# Mutating a minibinder against a phasin domain-containing protein

The target is a phasin domain-containing protein from asterids, possibly a single domain of it: MKKRSTRKSSAAANLASPLPTIQTQACQQVVDEAEKEYKKMSERISESREAMKASFAEFIAEAQASASRVCKTSIPELSQSFEKAIDVLQNRYGISSASK

The starting minibinder, the first baseline: MSLEEKIKEKEKEFVAEFIEELEPLISSYINVLKAMKKAKEEGDDETYEKLDKQADEILESMQKILDKLDEKLKKLEN

Computed backbone of the complex, before any changes:
């Protein structure tokens, strides 16, 4: 919270090696930060998986909607939808598409 | 290199591989659809039905590579 100045005045040039509370707090802070970063990383991967699956599942399911896929779906619009889905993935992951 | 950076590089690698596998399938699918439209206009029902089956096989291949990517990313999640 707002305890900026008090950290510098904590104790003691005279501190013996064993204030277990201070050492325990430092260790716990490292563990807490590691757990936070792991969770953030896991959530990011999960969100990317779900976005990718949703986007492509919609296009595949639409294309699977039978023999009328040629007659009802404009081929240029379907091609554009695939290109857009790929472009979204490339932008999300920083993948270059220099051959465009 | 940090753990996070290694994981991001693997994600990028898996997604890039997926895109590389997907692009020729998309191209083949679109070409099959164009050929089906031409066969329909010409009244060539035999060719139309053959191409329709081929289109389905391509969609199945797209689903398989999507499933493969999902499994790879799921392993990174854990």
């Amino acid at each position: 919270m707002k305890k900026r100045s008090t950290r510098k005045s904590s104790a003691a040039a005279n501190l013996a090696s064993p204030l277990p509370t201070i050492q325990t707090q430092a260790c716990q802070q490292v563990v807490d930060e590691a757990e936070k970063e792991y969770k953030k990383m896991s959530e990011r991967i999960s969100e990317s998986r779900e976005a990718m699956k949703a986007s492509f599942a919609e296009f595949i399911a639409e294309a699977q909607a039978s023999a009328s896929r040629v007659c009802k779906t404009s081929i240029p619009e379907l091609s554009q939808s695939f290109e857009k889905a790929i472009d979204v993935l490339q932008n999300r992951y920083g993948i270059s598409s220099a051959s465009k | 290199m940090s753990l996070e950076e290694k994981i991001k590089e693997k994600e990028k690698e898996f997604v890039a591989e997926f895109i590389e596998e997907l692009e020729p399938l998309i191209s083949s699918y679109i070409n099959v659809l164009k050929a089906m439209k031409k066969a329909k206009e010409e009244g060539d029902d035999e060719t139309y039905e053959k191409l329709d089956k081929q289109a389905d096989e391509i969609l199945e291949s797209m689903q398989k590579i999507l499933d493969k990517l999902d499994e790879k990313l799921k392993k990174l999640e854990n």

All structures and binding outcomes here are predictions, with no experimental measurements behind them.

1. Where does E23K/K68N stand against the baseline in predicted binding? Ahead, and it becomes the new baseline. Binder position 23, in helix 1, only grazes target I86 with either side chain, and position 68, in helix 2, has no steady partner. Elsewhere, binder E4 gains a salt bridge to target R44, but contacts at the mutated sites do not explain the improvement.

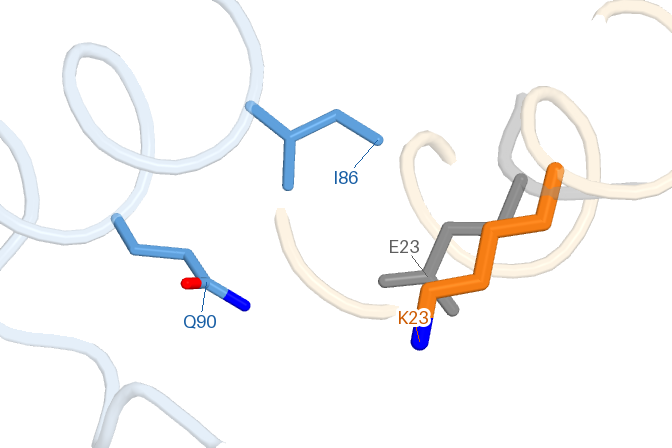
E23K near target I86 and Q90, with the old side chain gray, the new one orange and target residues blue. The close-ups each come from a single predicted structure, whose polar contacts are dashed; a bond that most other predictions lack is treated as absent in the text.

2. Is predicted binding preserved in K40Y/E77P? No, it is reduced, and the baseline stays. Binder Y40 sits more closely against target C71 than lysine does. However, P77 gives up glutamate's salt bridge to target R49 and the hydrogen bonds to target Y38 and S46. Losing this anchor at the end of helix 2 is a plausible cause, though neither mutation is tested alone.

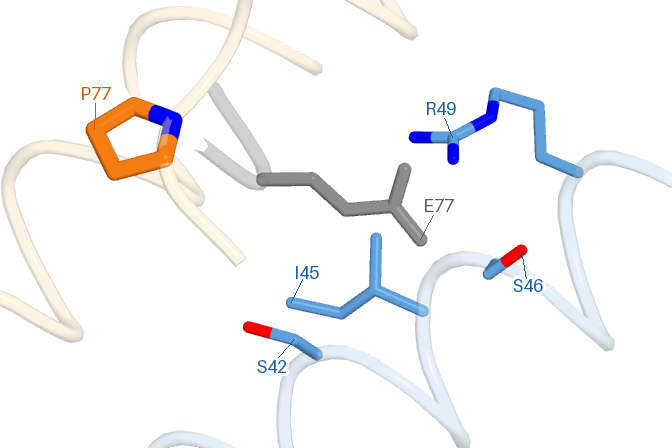
E77P with target S42, I45, S46 and R49.

3. Does K8R/D70S strengthen or weaken the modelled complex? It does neither, so the baseline is kept. Binder R8, still positive, loosens lysine's contact with the like-charged target R44. Binder S70 loses aspartate's salt bridges to target R49 and K53, suggesting that these are dispensable or that their loss is offset.

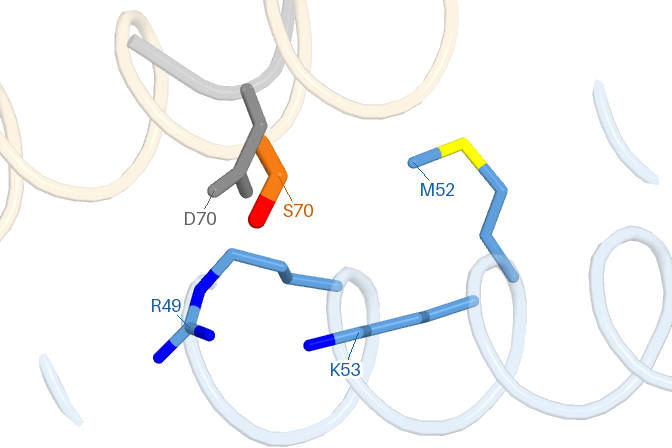
D70S with target R49, M52 and K53.

4. Does Y48F/L69F favor or disfavor predicted binding? Neither, and the mutations are dropped. Binder position 48 touches target V70 with or without its hydroxyl, and position 69 meets target M52 as leucine or phenylalanine. Both mutations conserve a hydrophobic contact, which may be why they are tolerated.

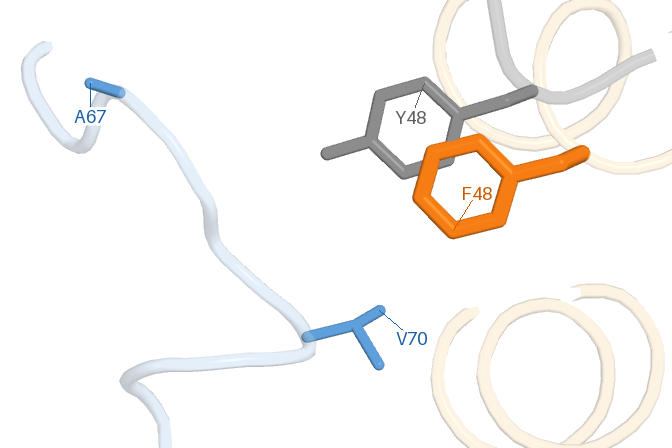
Y48F with target A67 and V70.

5. How does I26E/M36V compare with the baseline in computed binding? It is level, and is not adopted. Binder E26 keeps isoleucine's contact with target F82 and adds a hydrogen bond to target S79. The shorter V36 loses methionine's reach to target V70. Gain and loss may cancel, or both may be minor.

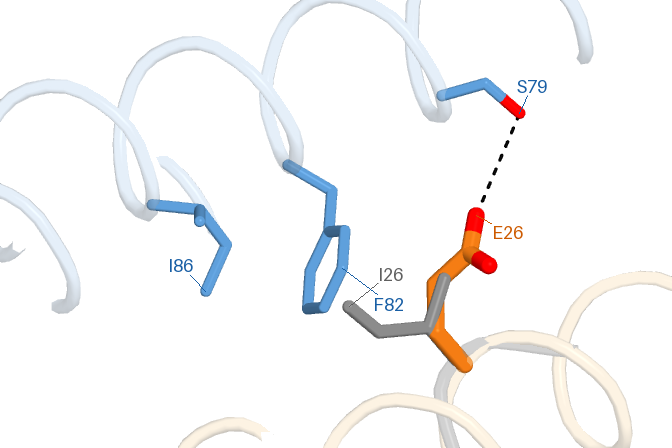
I26E with target S79, F82 and I86.

6. Is binding expected to survive K34W/N78Y? Yes, essentially unchanged, and the baseline stands. Binder W34 retains the contact with target I75 and extends to neighboring P76, while the terminal Y78 loses asparagine's faint touch on target Y38. Extra aromatic surface at these edges brings no evident benefit.

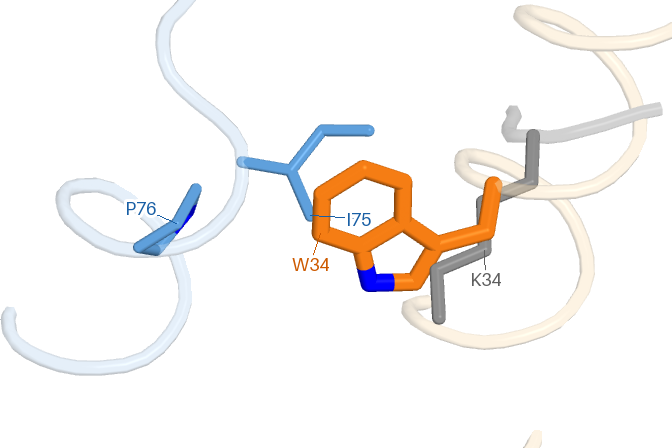
K34W with target I75 and P76.

7. Does M62A/L66T tighten or loosen the predicted complex? Neither, so it is set aside. Binder A62 only brushes target F56 and I60, where methionine rests firmly. T66 keeps leucine's contact with target F56 but loses target M52. Binder L22 and K23 newly meet target F82, perhaps compensating for the smaller side chains.

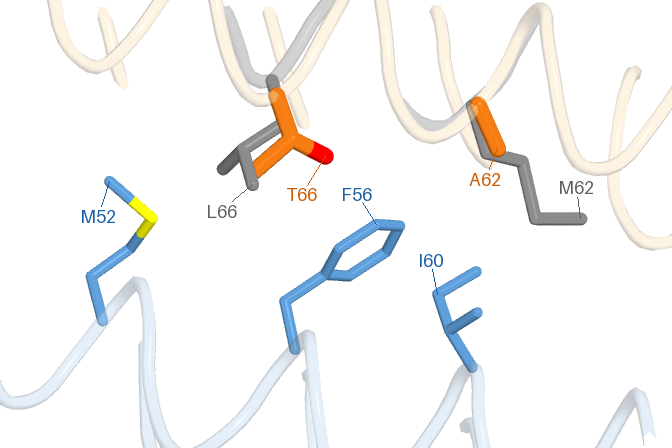
L66T and M62A with target M52, F56 and I60.

8. Does E4S/I19L help or hinder modelled binding? It does neither, and the baseline remains. Binder S4 loses glutamate's salt bridge to target R44 and most of its contact with target M41. L19 preserves isoleucine's contacts with target I86 and Q90 and adds L89, consistent with either aliphatic side chain fitting this largely hydrophobic patch.

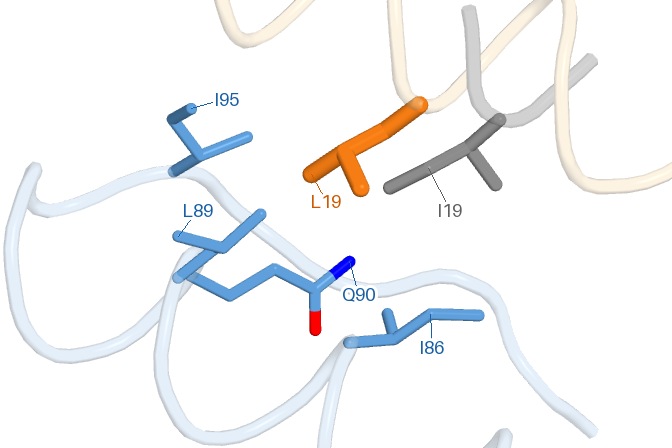
I19L with target I86, L89, Q90 and I95.

9. Where does K12N/L22N fall in predicted binding? Behind the baseline, so it is discarded. Binder N12 trades lysine's contacts with target G94 and I95 for contact with target Y93, including a hydrogen bond to its backbone. N22 loses leucine's contact with target F56. A polar amide probably suits that aromatic surface poorly, although either mutation could be responsible.

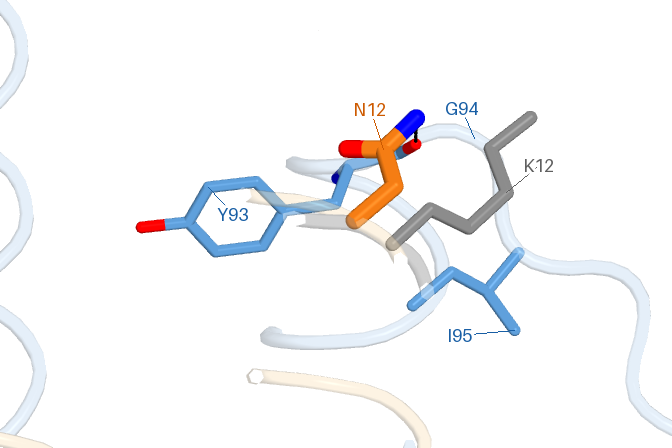
K12N with target Y93, G94 and I95.

10. Does computed binding hold up in E11W/M62F? No, it drops, and the baseline is retained. Binder W11 stays against target Y93 and reaches I45 and S48, but forfeits glutamate's salt bridge to target R44. F62 keeps target I60 while exchanging F56 for F82. The lost charge pair or the added bulk may outweigh the new contacts.

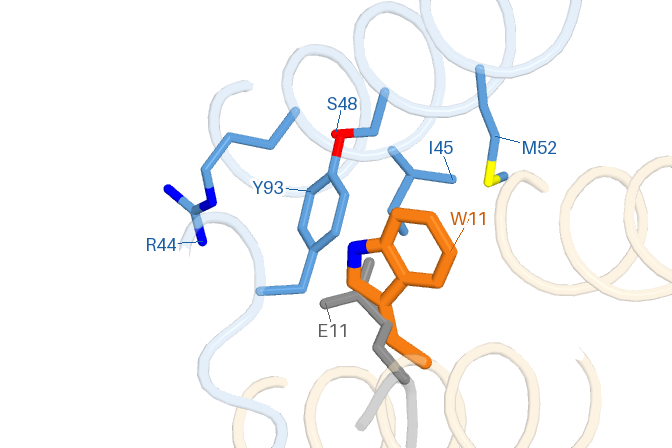
E11W with target R44, I45, S48, M52 and Y93.

11. Is F18W/I19N predicted to strengthen or weaken the complex? It weakens it greatly and is rejected. In the baseline, binder F18 lies against target F56 and L89, and I19 against target I86 and Q90. The variant cannot be placed reliably, so its contacts are unknown. Enlarging one hydrophobic residue while making its neighbor polar may spoil the fit.

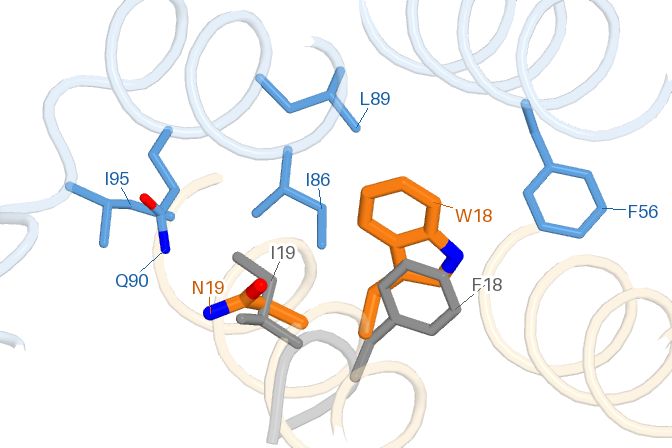
F18W and I19N with target F56, I86, L89, Q90 and I95.

12. Do the predictions favor or disfavor I30R/K37M? Neither, and the baseline carries on. Binder R30 keeps target I75 but loses isoleucine's contacts with L78, S79 and F82. M37 replaces lysine's hydrogen bond to the target T73 backbone with nonpolar contacts to target V70 and I75, possibly making up the difference.

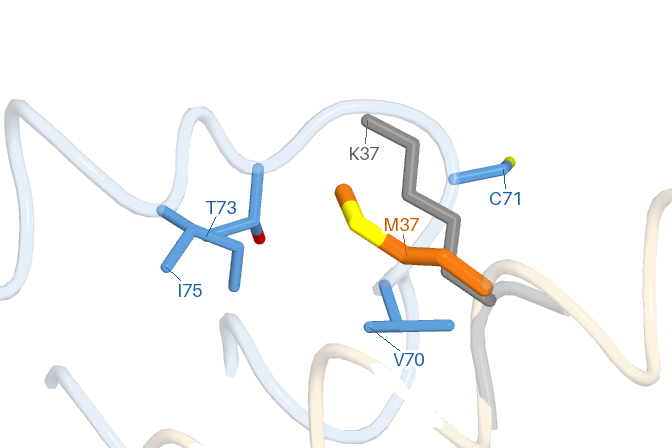
K37M with target V70, C71, T73 and I75.

13. Where does K12P/L33K rank in modelled binding? Far behind the baseline, which stays. Binder K12 ordinarily touches target G94 and I95, and L33 meets target A67 and V70, but no trustworthy arrangement emerges for the variant. Proline may disrupt helix 1, and lysine brings charge to a nonpolar patch; either could do the damage.

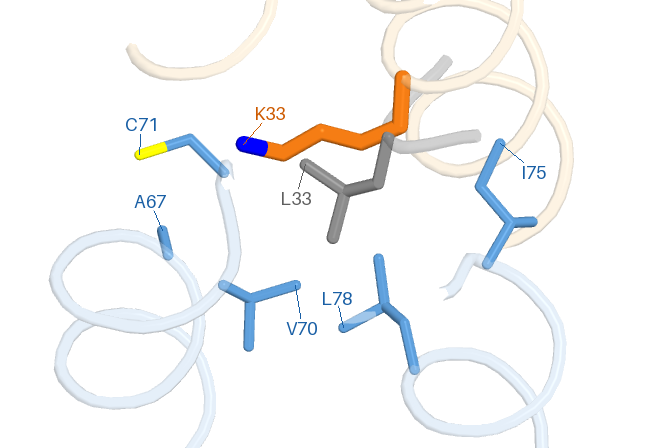
L33K with target A67, V70, C71, I75 and L78.

14. Is predicted binding maintained in L22Y/L69D? No, it is reduced, and neither mutation is kept. Baseline L22 contacts target F56, and baseline L69 contacts target M52. The variant's placement is too uncertain to give new contacts. Since phenylalanine is tolerated at 69 in variant 4, aspartate's charge is a reasonable suspect, as is tyrosine's bulk at 22.

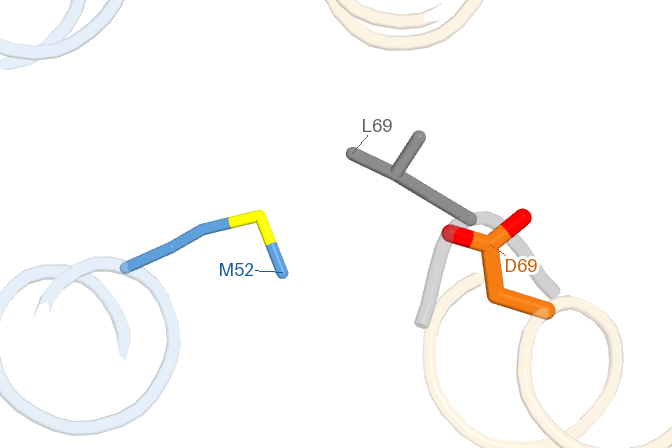
L69D beside target M52, with the variant laid onto the baseline's pose.

15. Does M36V/L59H make the computed complex stronger or weaker? Neither, so the baseline holds. Binder V36 again loses target V70. H59 keeps leucine's contact with target Q64, reaches target I60, and forms hydrogen bonds to Q64 and the I60 backbone. This partly polar site appears to accommodate histidine, without a net gain for the pair.

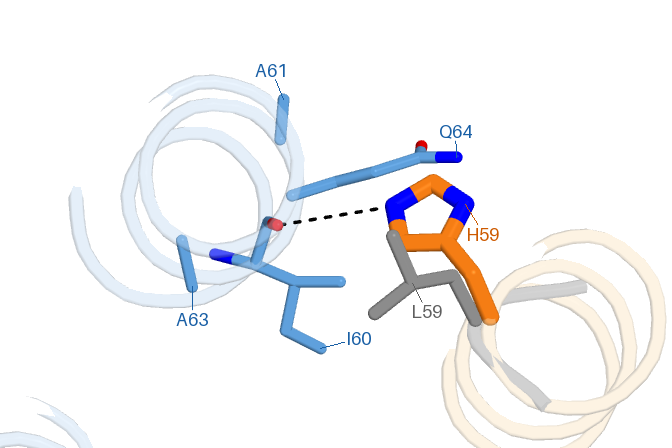
L59H with target I60, A61, A63 and Q64.

16. Does I26E/L66Y favor or disfavor predicted binding? It favors it strongly and becomes the baseline. Binder Y66 keeps leucine's contacts with target M52 and F56 and adds K53, whose long aliphatic stem can support a ring. E26 extends from target F82 to F59 and I86. Because I26E brings no gain alongside M36V in variant 5, tyrosine seems the likelier contributor, though it is not isolated.

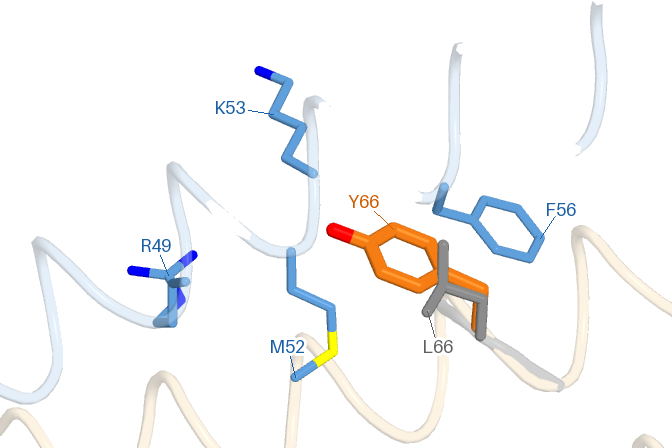
L66Y with target R49, M52, K53 and F56.

17. Where does E26I/D52Y stand against this baseline in expected binding? Ahead, and both mutations are carried forward. The restored binder I26 meets the same target F59, F82 and I86 as glutamate, and is presumably better matched to these hydrophobic residues. Binder D52 has no steady partner, whereas Y52 leans on target A67 and hydrogen-bonds to S68. Either mutation, or both, may contribute.

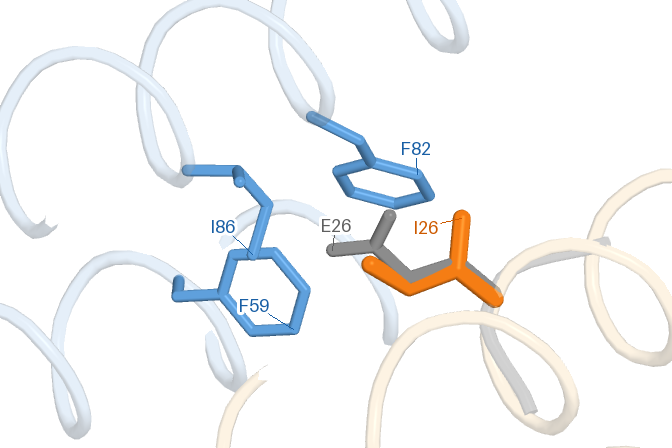
E26I with target F59, F82 and I86.

18. Is modelled binding preserved in Y66H/K74E? Yes, essentially, though the variant is not adopted. Binder H66 holds target K53 and F56 but loses M52, so a smaller ring may suffice. Position 74 touches target R49 as lysine or glutamate, and the charge reversal creates no salt bridge there.

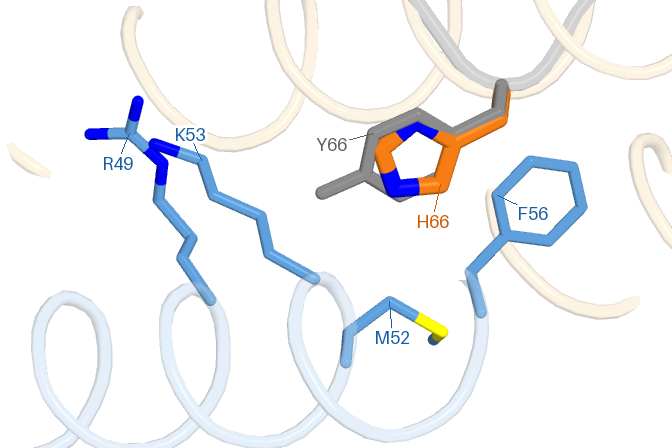
Y66H with target R49, M52, K53 and F56.

19. Does L33K/M62L strengthen or weaken the predicted complex? It weakens it sharply, leaving the baseline in place. Binder K33 retains target A67 and I75 but loses leucine's contacts with S66 and V70. L62 keeps target I60 and adds F56 and F59. L33K also appears in the steep decline of variant 13, which points to charge in this nonpolar site, although it is never tested alone.

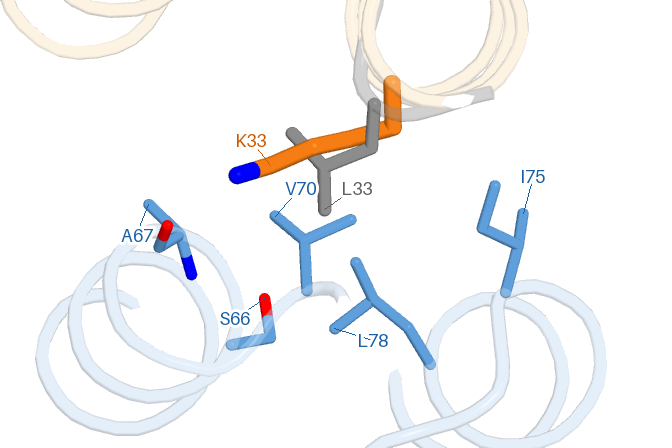
L33K with target S66, A67, V70, I75 and L78.

The best design overall is variant 17, which carries E23K/D52Y/L66Y/K68N and is predicted to bind far better than the start: MSLEEKIKEKEKEFVAEFIEELKPLISSYINVLKAMKKAKEEGDDETYEKLYKQADEILESMQKIYDNLDEKLKKLEN

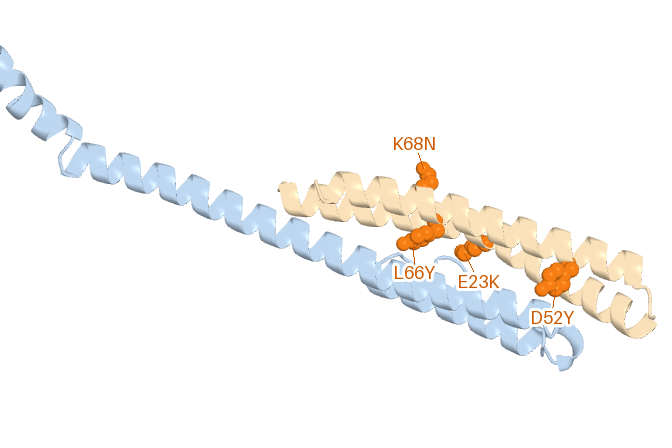
The whole final complex, with the target pale blue, the binder pale orange and side chains that differ from the start as orange spheres.

For this target, the predictions favor a hydrophobic stripe along binder helix 1. Binder F18 and I19 cover target F56, I86 and L89; binder I26 meets target F59, F82 and I86; and binder L33 fits among target A67, V70 and I75. Leucine is tolerated at 19, and so is glutamate at 26, although the best design has isoleucine there.

On helix 2, the favored design places tyrosine at 66 against target M52, K53 and F56, and tyrosine at 52 beside target A67 and S68, with a hydrophobic residue at 69. Glutamates at binder 11 and 77, paired with target R44 and R49 respectively, appear worth keeping. Binder positions 34, 36, 48, 59, 70 and 74 seem more forgiving.

The predictions disfavor variants that put charge at binder 33 or 69, asparagine at 19 or 22, larger aromatics at 11, 18 or 22, or proline at 12 or 77. Since all mutations come in pairs, each single-position preference remains an inference.